# Designing a Minibinder for an NTF2 Family Protein

The target is a nuclear transport factor 2 family protein from Actinoplanes; the sequence shown may be one domain of it.

Target sequence: MSELASRLVRVLDEKRYDAMASVFTEDAVVATPTGEARGLAALVEKAQTNRPDGVMTQSFLTNQLITVDGATATIDANLLVVFIREGGSSNLFGERYHLTAVRTAHGWRISRVGGTPLWEAPVPDLKRLVP

Starting minibinder sequence: MSEEEKRERREEFREAFRKLLESGELQAALALLVAFAQRAFDDPRFVKELFDDAEEVVDEVEEAQRRGAGRRHH

The predicted pose of the binder on its target:
Amino acid sequence: MSELASRLVRVLDEKRYDAMASVFTEDAVVATPTGEARGLAALVEKAQTNRPDGVMTQSFLTNQLITVDGATATIDANLLVVFIREGGSSNLFGERYHLTAVRTAHGWRISRVGGTPLWEAPVPDLKRLVP
Amino acid sequence: MSEEEKRERREEFREAFRKLLESGELQAALALLVAFAQRAFDDPRFVKELFDDAEEVVDEVEEAQRRGAGRRHH
Repeated sequence: MSELASRLVRVLDEKRYDAMASVFTEDAVVATPTGEARGLAALVEKAQTNRPDGVMTQSFLTNQLITVDGATATIDANLLVVFIREGGSSNLFGERYHLTAVRTAHGWRISRVGGTPLWEAPVPDLKRLVP
Repeated sequence: MSEEEKRERREEFREAFRKLLESGELQAALALLVAFAQRAFDDPRFVKELFDDAEEVVDEVEEAQRRGAGRRHH
């Protein structure tokens, strides 16, 4: 189960959208306060919108609480994302992830991603400091 | 955390962050900031204070570098 959550953030950080089917069900939903997307194509589009050219992310997933009930599981976790922006300021983003997973013929897949944003802050521009 | 513990954690952060910046260990300085934010993940106000502290320390180190630029460094 924790491998699935790790694969989720790695796929997004590495922009391996061709591997989204190894993470999500075909009808998976991403639900945030700012909108909802359903299906793999919509999930890829939402991920690409958040990570345009010149923006990279590095994600840290911690404090996972996993509950398994038969063929369904929930994963609550702290998601910390560094947004690295080419030619601009970088940001650190803190969010609570709420994941639902289901067992499929090919293993566990995420069927729902919910997120509760907690904070966002600009990373200090350390390039102002010279060697 | 109590208010006293928060003040101690902020002072701990400021001291360590400054030392890393002054030594040129910029990646380590950012890693320290991230680590402190992770420890305070559920406290948005404290995270904001950490980042305000970080920015203030960067300003102070930059100012010291500008003053030092008017003198030779060995």

Every structure and every outcome described here is the output of a structure prediction model, not a laboratory measurement.

## Along binder helices 2 and 3

Problem: Gln38 sits on helix 2 of the binder. What happens if a larger, aromatic side chain takes its place, as in Q38Y?

Solution: Q38Y is far inferior by the score, so the current lead is still the starting design. There, Gln38 rests against target Leu80. With tyrosine, the model settles on no reliable placement, so no new contact can be read. The likely trouble is bulk: tyrosine may be too large for this spot.

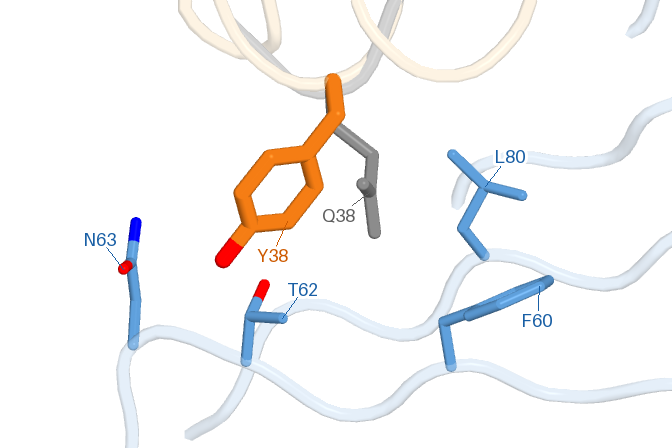
Close-up of Q38Y laid onto the earlier design's pose, with the old side chain gray, the new one orange and target residues Phe60, Thr62, Asn63 and Leu80 blue. Dashes in these pictures mark polar contacts in a single prediction; the description keeps to bonds found in a majority of the models.

Problem: Val47, on helix 3, is a small nonpolar residue. Does the mutation V47F, which keeps the nonpolar character but adds a ring, help?

Solution: No, this design is a much poorer predicted binder, and the current lead stands. Val47 packs against target Trp119, but the phenylalanine version gives no dependable pose. Size is the plainest difference between the two side chains, so crowding is a reasonable inference.

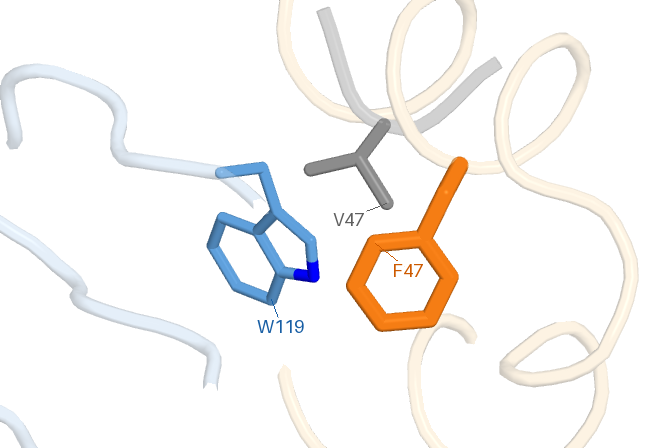
Close-up of V47F, with target residue Trp119.

Problem: Further along helix 3 is Val58. Can a polar side chain work there, as in V58N?

Solution: It brings a large predicted loss, and valine stays. Val58 lies against target Leu126 and Leu129, both nonpolar. Once asparagine replaces it, the predicted interface is no longer trustworthy. Asparagine is polar and probably a poor match for these greasy neighbors.

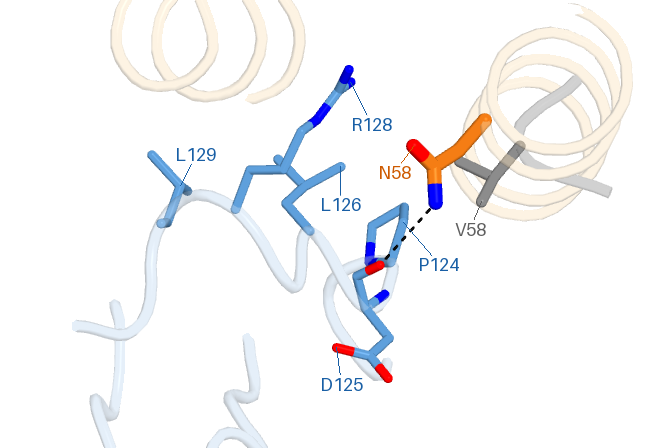
Close-up of V58N, with target residues Pro124, Asp125, Leu126, Arg128 and Leu129.

Problem: Gln65 lies near the end of helix 3. Would the nonpolar mutation Q65L suit the site better?

Solution: Q65L ranks far below the current lead, which keeps glutamine. The Gln65 side chain touches target Leu129 and hydrogen-bonds to the backbone of target Val130. Leucine cannot make that bond, which may explain the loss, although the model offers no firm pose to check it against.

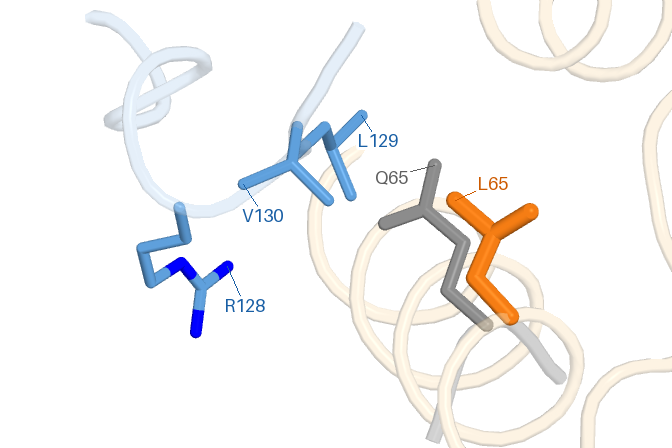
Close-up of Q65L laid onto the earlier design's pose, with target residues Arg128, Leu129 and Val130.

## Helix 2, the loop and helix 1

Problem: Leu33 is on helix 2. What does L33M do, swapping one nonpolar side chain for a longer, more flexible one?

Solution: This design is superior by the score, and L33M is carried forward in the new current lead. Leu33 touches target Pro124; Met33 touches both Val123 and Pro124, perhaps because it reaches further. Other contacts shift too. Binder Val34 now meets target Phe60, Ala37 meets Trp119 and Ala54 meets Pro124, while Leu21 and Leu30 both leave Leu126 and Phe51 leaves Pro124.

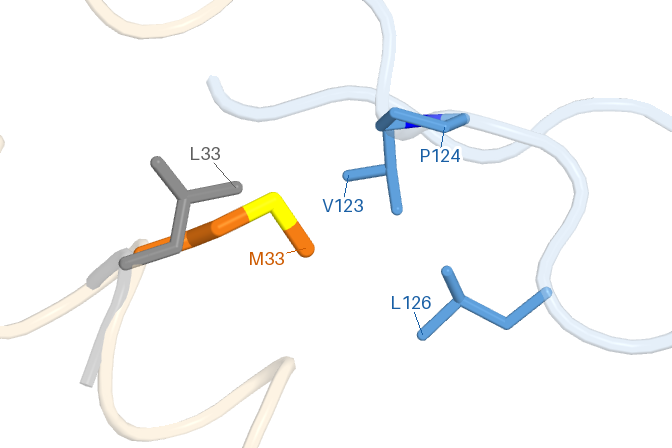
Close-up of L33M, with target residues Val123, Pro124 and Leu126.

Problem: Phe41 sits in the loop between helices 2 and 3. Can a flexible nonpolar chain stand in for its ring, as in F41M?

Solution: F41M is a far poorer predicted binder, so Phe41 remains. Its side chain is surrounded by target Asn78, Leu79, Leu80, Gly94, Glu95, Leu118 and Trp119, and its backbone hydrogen-bonds to Trp119. With methionine the model finds no convincing pose. The site seems to favor a flat aromatic ring over a flexible chain.

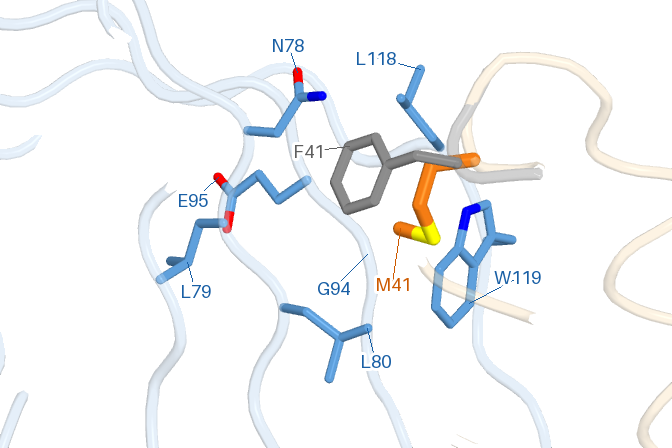
Close-up of F41M laid onto the earlier design's pose, with target residues Asn78, Leu79, Leu80, Gly94, Glu95, Leu118 and Trp119.

Problem: On helix 1, Leu21 faces the target's C-terminal stretch. Is there room for the mutation L21Y?

Solution: The predicted loss is large, and the current lead keeps leucine. Leu21 packs on target Leu129, whereas Tyr21 moves to Leu126. Elsewhere, Phe51 loses Pro122, and both Ala54 and Glu55 lose Pro124. The bulkier tyrosine may push the helices into a less favorable position.

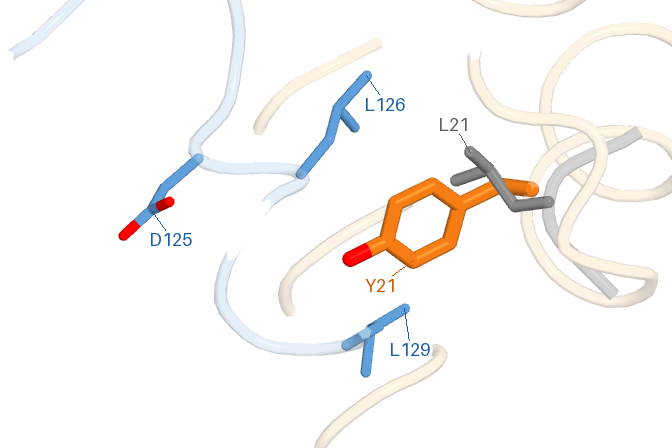
Close-up of L21Y, with target residues Asp125, Leu126 and Leu129.

## The end of helix 3, the loop and the helix 2 edge

Problem: The lead now carries Met33. Does Q65L fare differently in this new setting?

Solution: It is again far inferior by the score, and Gln65 stays. In this lead's pose Gln65 touches target Leu129, but its hydrogen bond to Val130 is not seen, so losing that bond is a less certain explanation than before. The leucine version again lacks a reliable pose. What holds in both settings is that a polar side chain is favored over leucine.

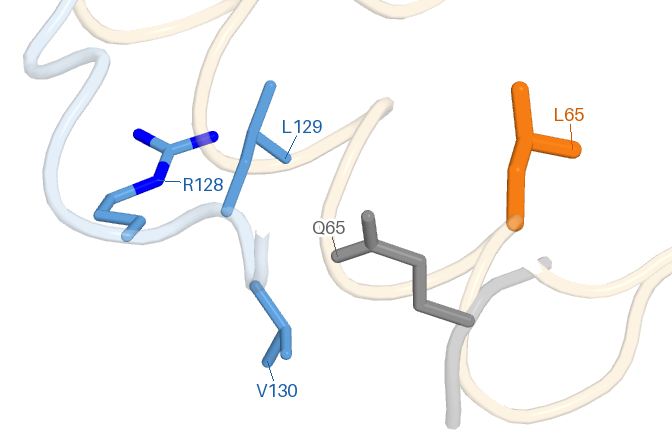
Close-up of Q65L laid onto the earlier design's pose, with target residues Arg128, Leu129 and Val130.

Problem: Would a branched nonpolar side chain serve at the loop position, as in F41L?

Solution: F41L falls far behind the current lead, which is unchanged. Phe41 has the same broad set of target neighbors as before, from Asn78 to Trp119, and leucine yields no pose worth trusting. Leucine is nonpolar but smaller and has no ring, so greasiness alone does not seem to be enough here.

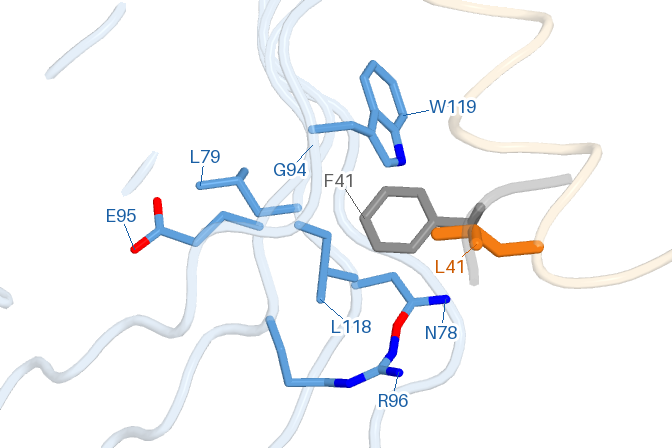
Close-up of F41L laid onto the earlier design's pose, with target residues Asn78, Leu79, Gly94, Glu95, Arg96, Leu118 and Trp119.

Problem: Back at Val47, is a slim, flexible side chain easier to fit, as in V47M?

Solution: V47M is a poorer predicted binder, though not drastically so, and valine is retained. Both Val47 and Met47 pack on target Trp119. Around them, binder Pro44 loses Trp119 and Phe51 loses Pro122. The longer side chain may disturb its neighbors.

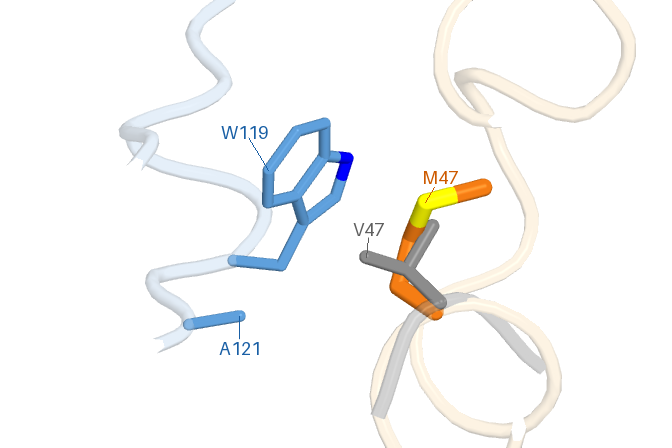
Close-up of V47M, with target residues Trp119 and Ala121.

Problem: Leu26 is near the start of helix 2. What does the polar mutation L26N cost?

Solution: Almost nothing: the design scores level with the current lead, which is not replaced. Leu26 and Asn26 both touch target Leu126, and binder Leu21 gains a contact with that same residue. Unlike Val58, this position appears to tolerate a polar side chain, perhaps because it depends less on greasy packing.

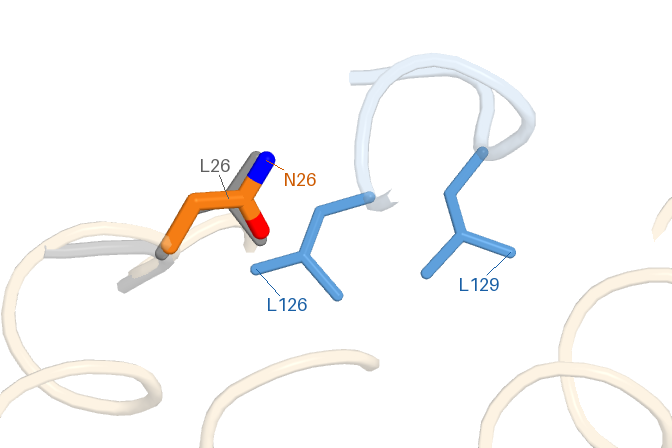
Close-up of L26N, with target residues Leu126 and Leu129.

Problem: Asp42 follows Phe41 in the loop. Does D42E, which keeps the negative charge on a longer side chain, work as well?

Solution: It does not; the predicted loss is large and aspartate stays. Asp42 forms a salt bridge with target Arg96. Glutamate carries the same charge, yet its design has no settled pose. Charge alone therefore seems insufficient, and the extra length is the likely problem.

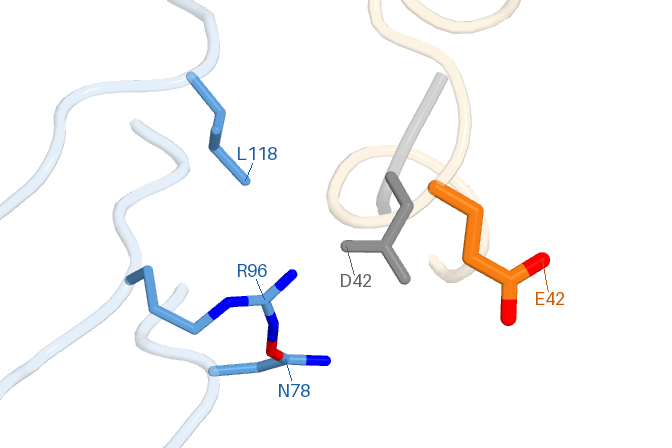
Close-up of D42E laid onto the earlier design's pose, with target residues Asn78, Arg96 and Leu118.

## The middle of helix 3, and helix 1 again

Problem: Phe51 sits midway along helix 3. Can a smaller nonpolar side chain replace it, as in F51L?

Solution: F51L is inferior by the score, and the current lead keeps phenylalanine. Phe51 packs on target Leu92, Ala121 and Pro122; Leu51 keeps the first two but loses Pro122. Binder Ala37 also loses Trp119, and Gln65 loses Leu129. The smaller side chain probably fills the space less well.

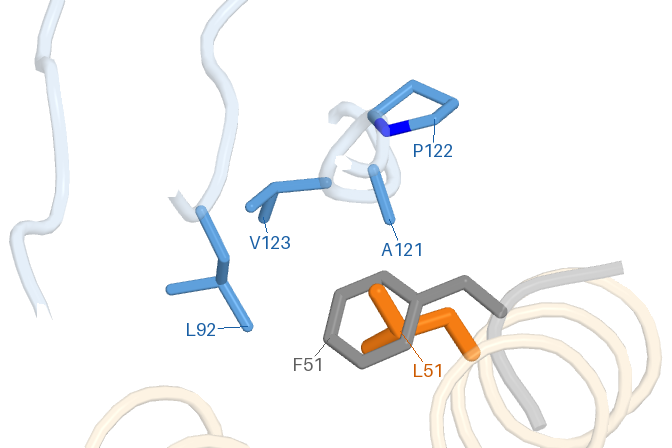
Close-up of F51L, with target residues Leu92, Ala121, Pro122 and Val123.

Problem: Might a large aromatic with a polar tip find extra partners at position 47, as in V47Y?

Solution: It finds them, yet the design ranks far below the current lead, and Val47 remains. Val47 touches only target Trp119, whereas Tyr47 touches Leu92, Trp119 and Ala121. The contacts do not explain this result. Tyrosine's bulk may carry a cost they do not show.

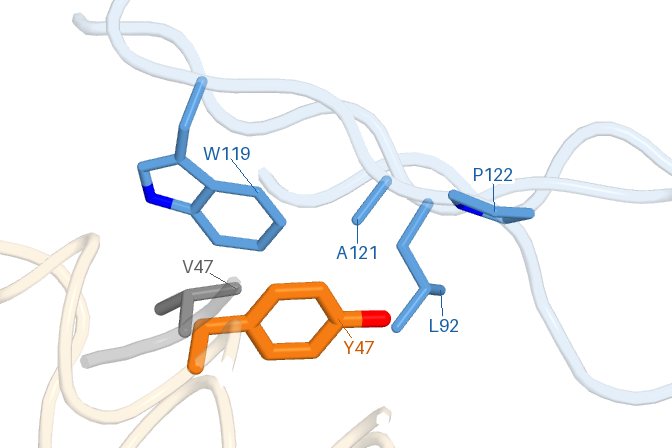
Close-up of V47Y, with target residues Leu92, Trp119, Ala121 and Pro122.

Problem: Phe17 is on helix 1, at the margin of the interface. What follows from trimming it to leucine, F17L?

Solution: F17L is a better predicted binder and joins L33M in the new current lead. The contacts do not show why. Phe17 only grazes target Leu126, and Leu17 has no steady target contact at all. Phe51 also loses Pro122, and Glu62 loses Leu129. Any benefit may lie within the binder itself, but that is a guess.

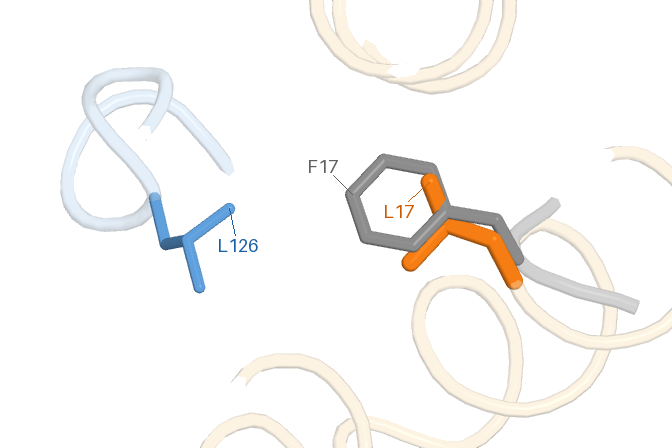
Close-up of F17L, with target residue Leu126.

## Helices 2 and 3 against the target strands

Problem: How much side chain does position 38 need? Q38A cuts it down to a single methyl group.

Solution: The score barely moves, so the current lead keeps glutamine. Both Gln38 and Ala38 touch target Leu80. Phe51 gains Val123 and Glu62 gains Leu129, while Leu30 loses Val123. Glutamine's polar group seems dispensable, which fits the idea that tyrosine fails here through size.

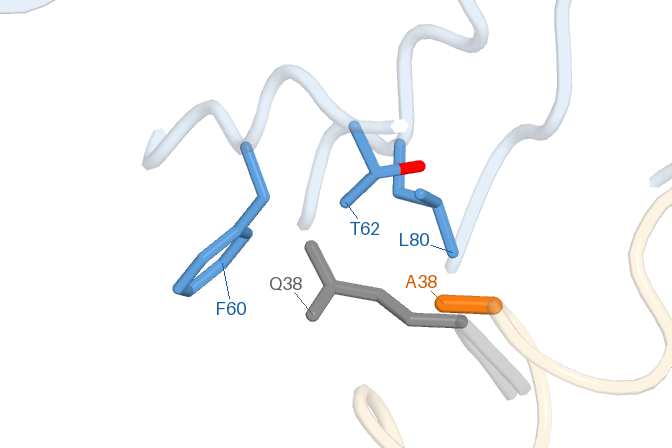
Close-up of Q38A, with target residues Phe60, Thr62 and Leu80.

Problem: Could a flexible side chain replace the ring at position 51, as in F51M?

Solution: F51M brings a large predicted loss, and Phe51 stays. In the current lead, Phe51 packs on target Leu92 and Ala121; the methionine version has no clear pose. As leucine also loses ground here, an aromatic ring looks like the better match.

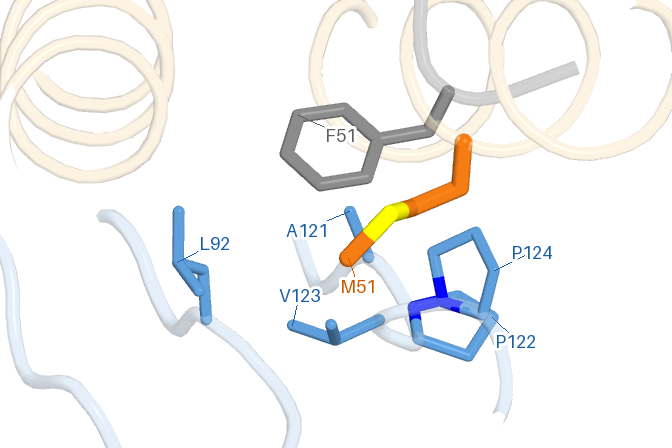
Close-up of F51M laid onto the earlier design's pose, with target residues Leu92, Ala121, Pro122, Val123 and Pro124.

Problem: Leu30, on helix 2, faces nonpolar target residues. Does a ring add anything, as in L30F?

Solution: The result is a near tie, and leucine is kept. Leu30 touches target Val123, while Phe30 touches both Val82 and Val123, and binder Val34 gains Leu92. The larger side chain is accommodated, but its added contacts bring no clear predicted gain.

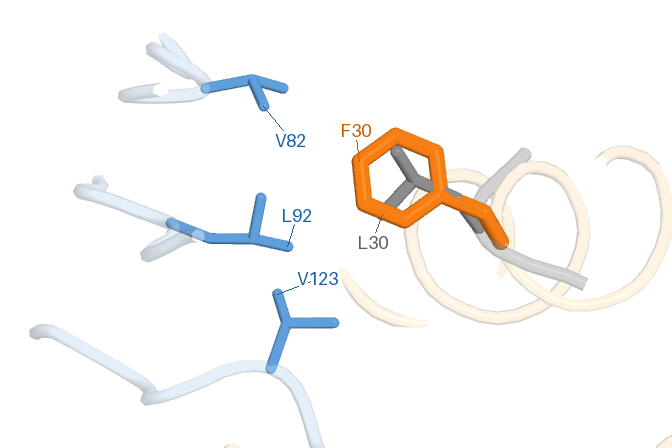
Close-up of L30F, with target residues Val82, Leu92 and Val123.

Problem: Threonine is close to valine in size but carries a hydroxyl group. Is V47T an even trade?

Solution: Far from it: V47T is much inferior by the score, and the current lead holds. Thr47 still packs on target Trp119, as Val47 does, though Leu30 loses Val123. With size nearly matched, the added polarity is the likeliest drawback.

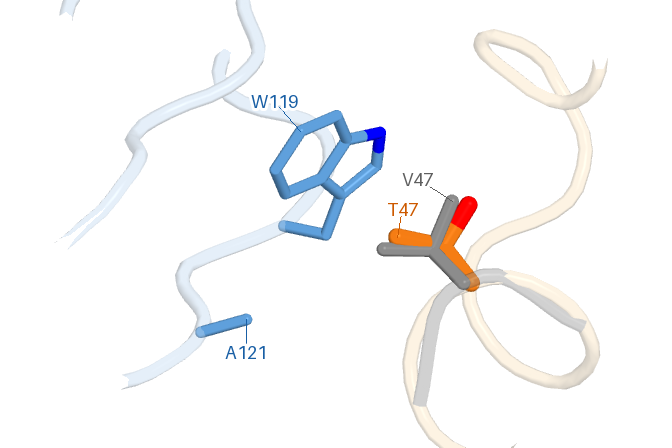
Close-up of V47T, with target residues Trp119 and Ala121.

## The overall best design

The best design carries L33M and F17L together, and is a far better predicted binder than the starting design.

Final minibinder sequence: MSEEEKRERREEFREALRKLLESGELQAALALMVAFAQRAFDDPRFVKELFDDAEEVVDEVEEAQRRGAGRRHH

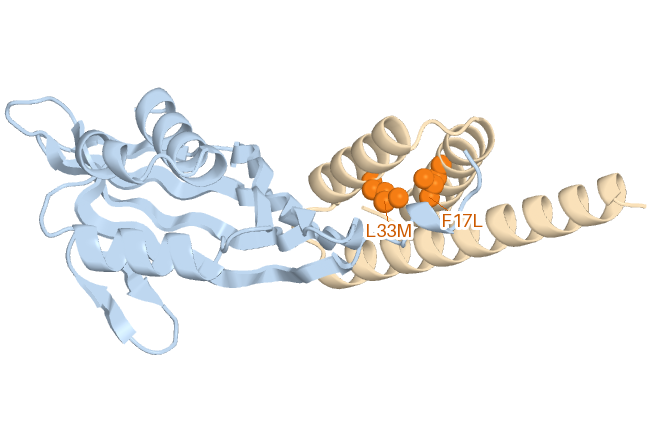
The whole final complex, with the target pale blue, the binder pale orange and the side chains that differ from the start shown as orange spheres.

## What this target wants from a binder

The predictions favor an aromatic anchor in the binder's loop. Phe41 sits among target Leu79, Leu80, Leu118 and Trp119, and neither methionine nor leucine replaces it. Beside it, Asp42 pairs with target Arg96; the longer glutamate is best avoided.

On helix 3, position 47 favors valine against Trp119: larger side chains and polar threonine all lose. Position 51 favors phenylalanine against Leu92 and Ala121. Position 58 favors valine over asparagine near Leu129, and position 65 favors glutamine over leucine. Glu55, Asp59 and Glu62 form salt bridges with target Arg128, a sensible match of charges, though no mutation tests them.

Helix 2 is more forgiving. Position 33 favors methionine against Val123 and Pro124. Position 38 accepts glutamine or alanine but not tyrosine, position 26 accepts leucine or asparagine, and position 30 accepts leucine or phenylalanine. On helix 1, leucine is favored over tyrosine at position 21 and over phenylalanine at position 17, the latter for reasons the contacts leave open.

Above all, extra contacts are no guarantee of a better predicted binder. Fit, size and polarity at each position deserve equal attention.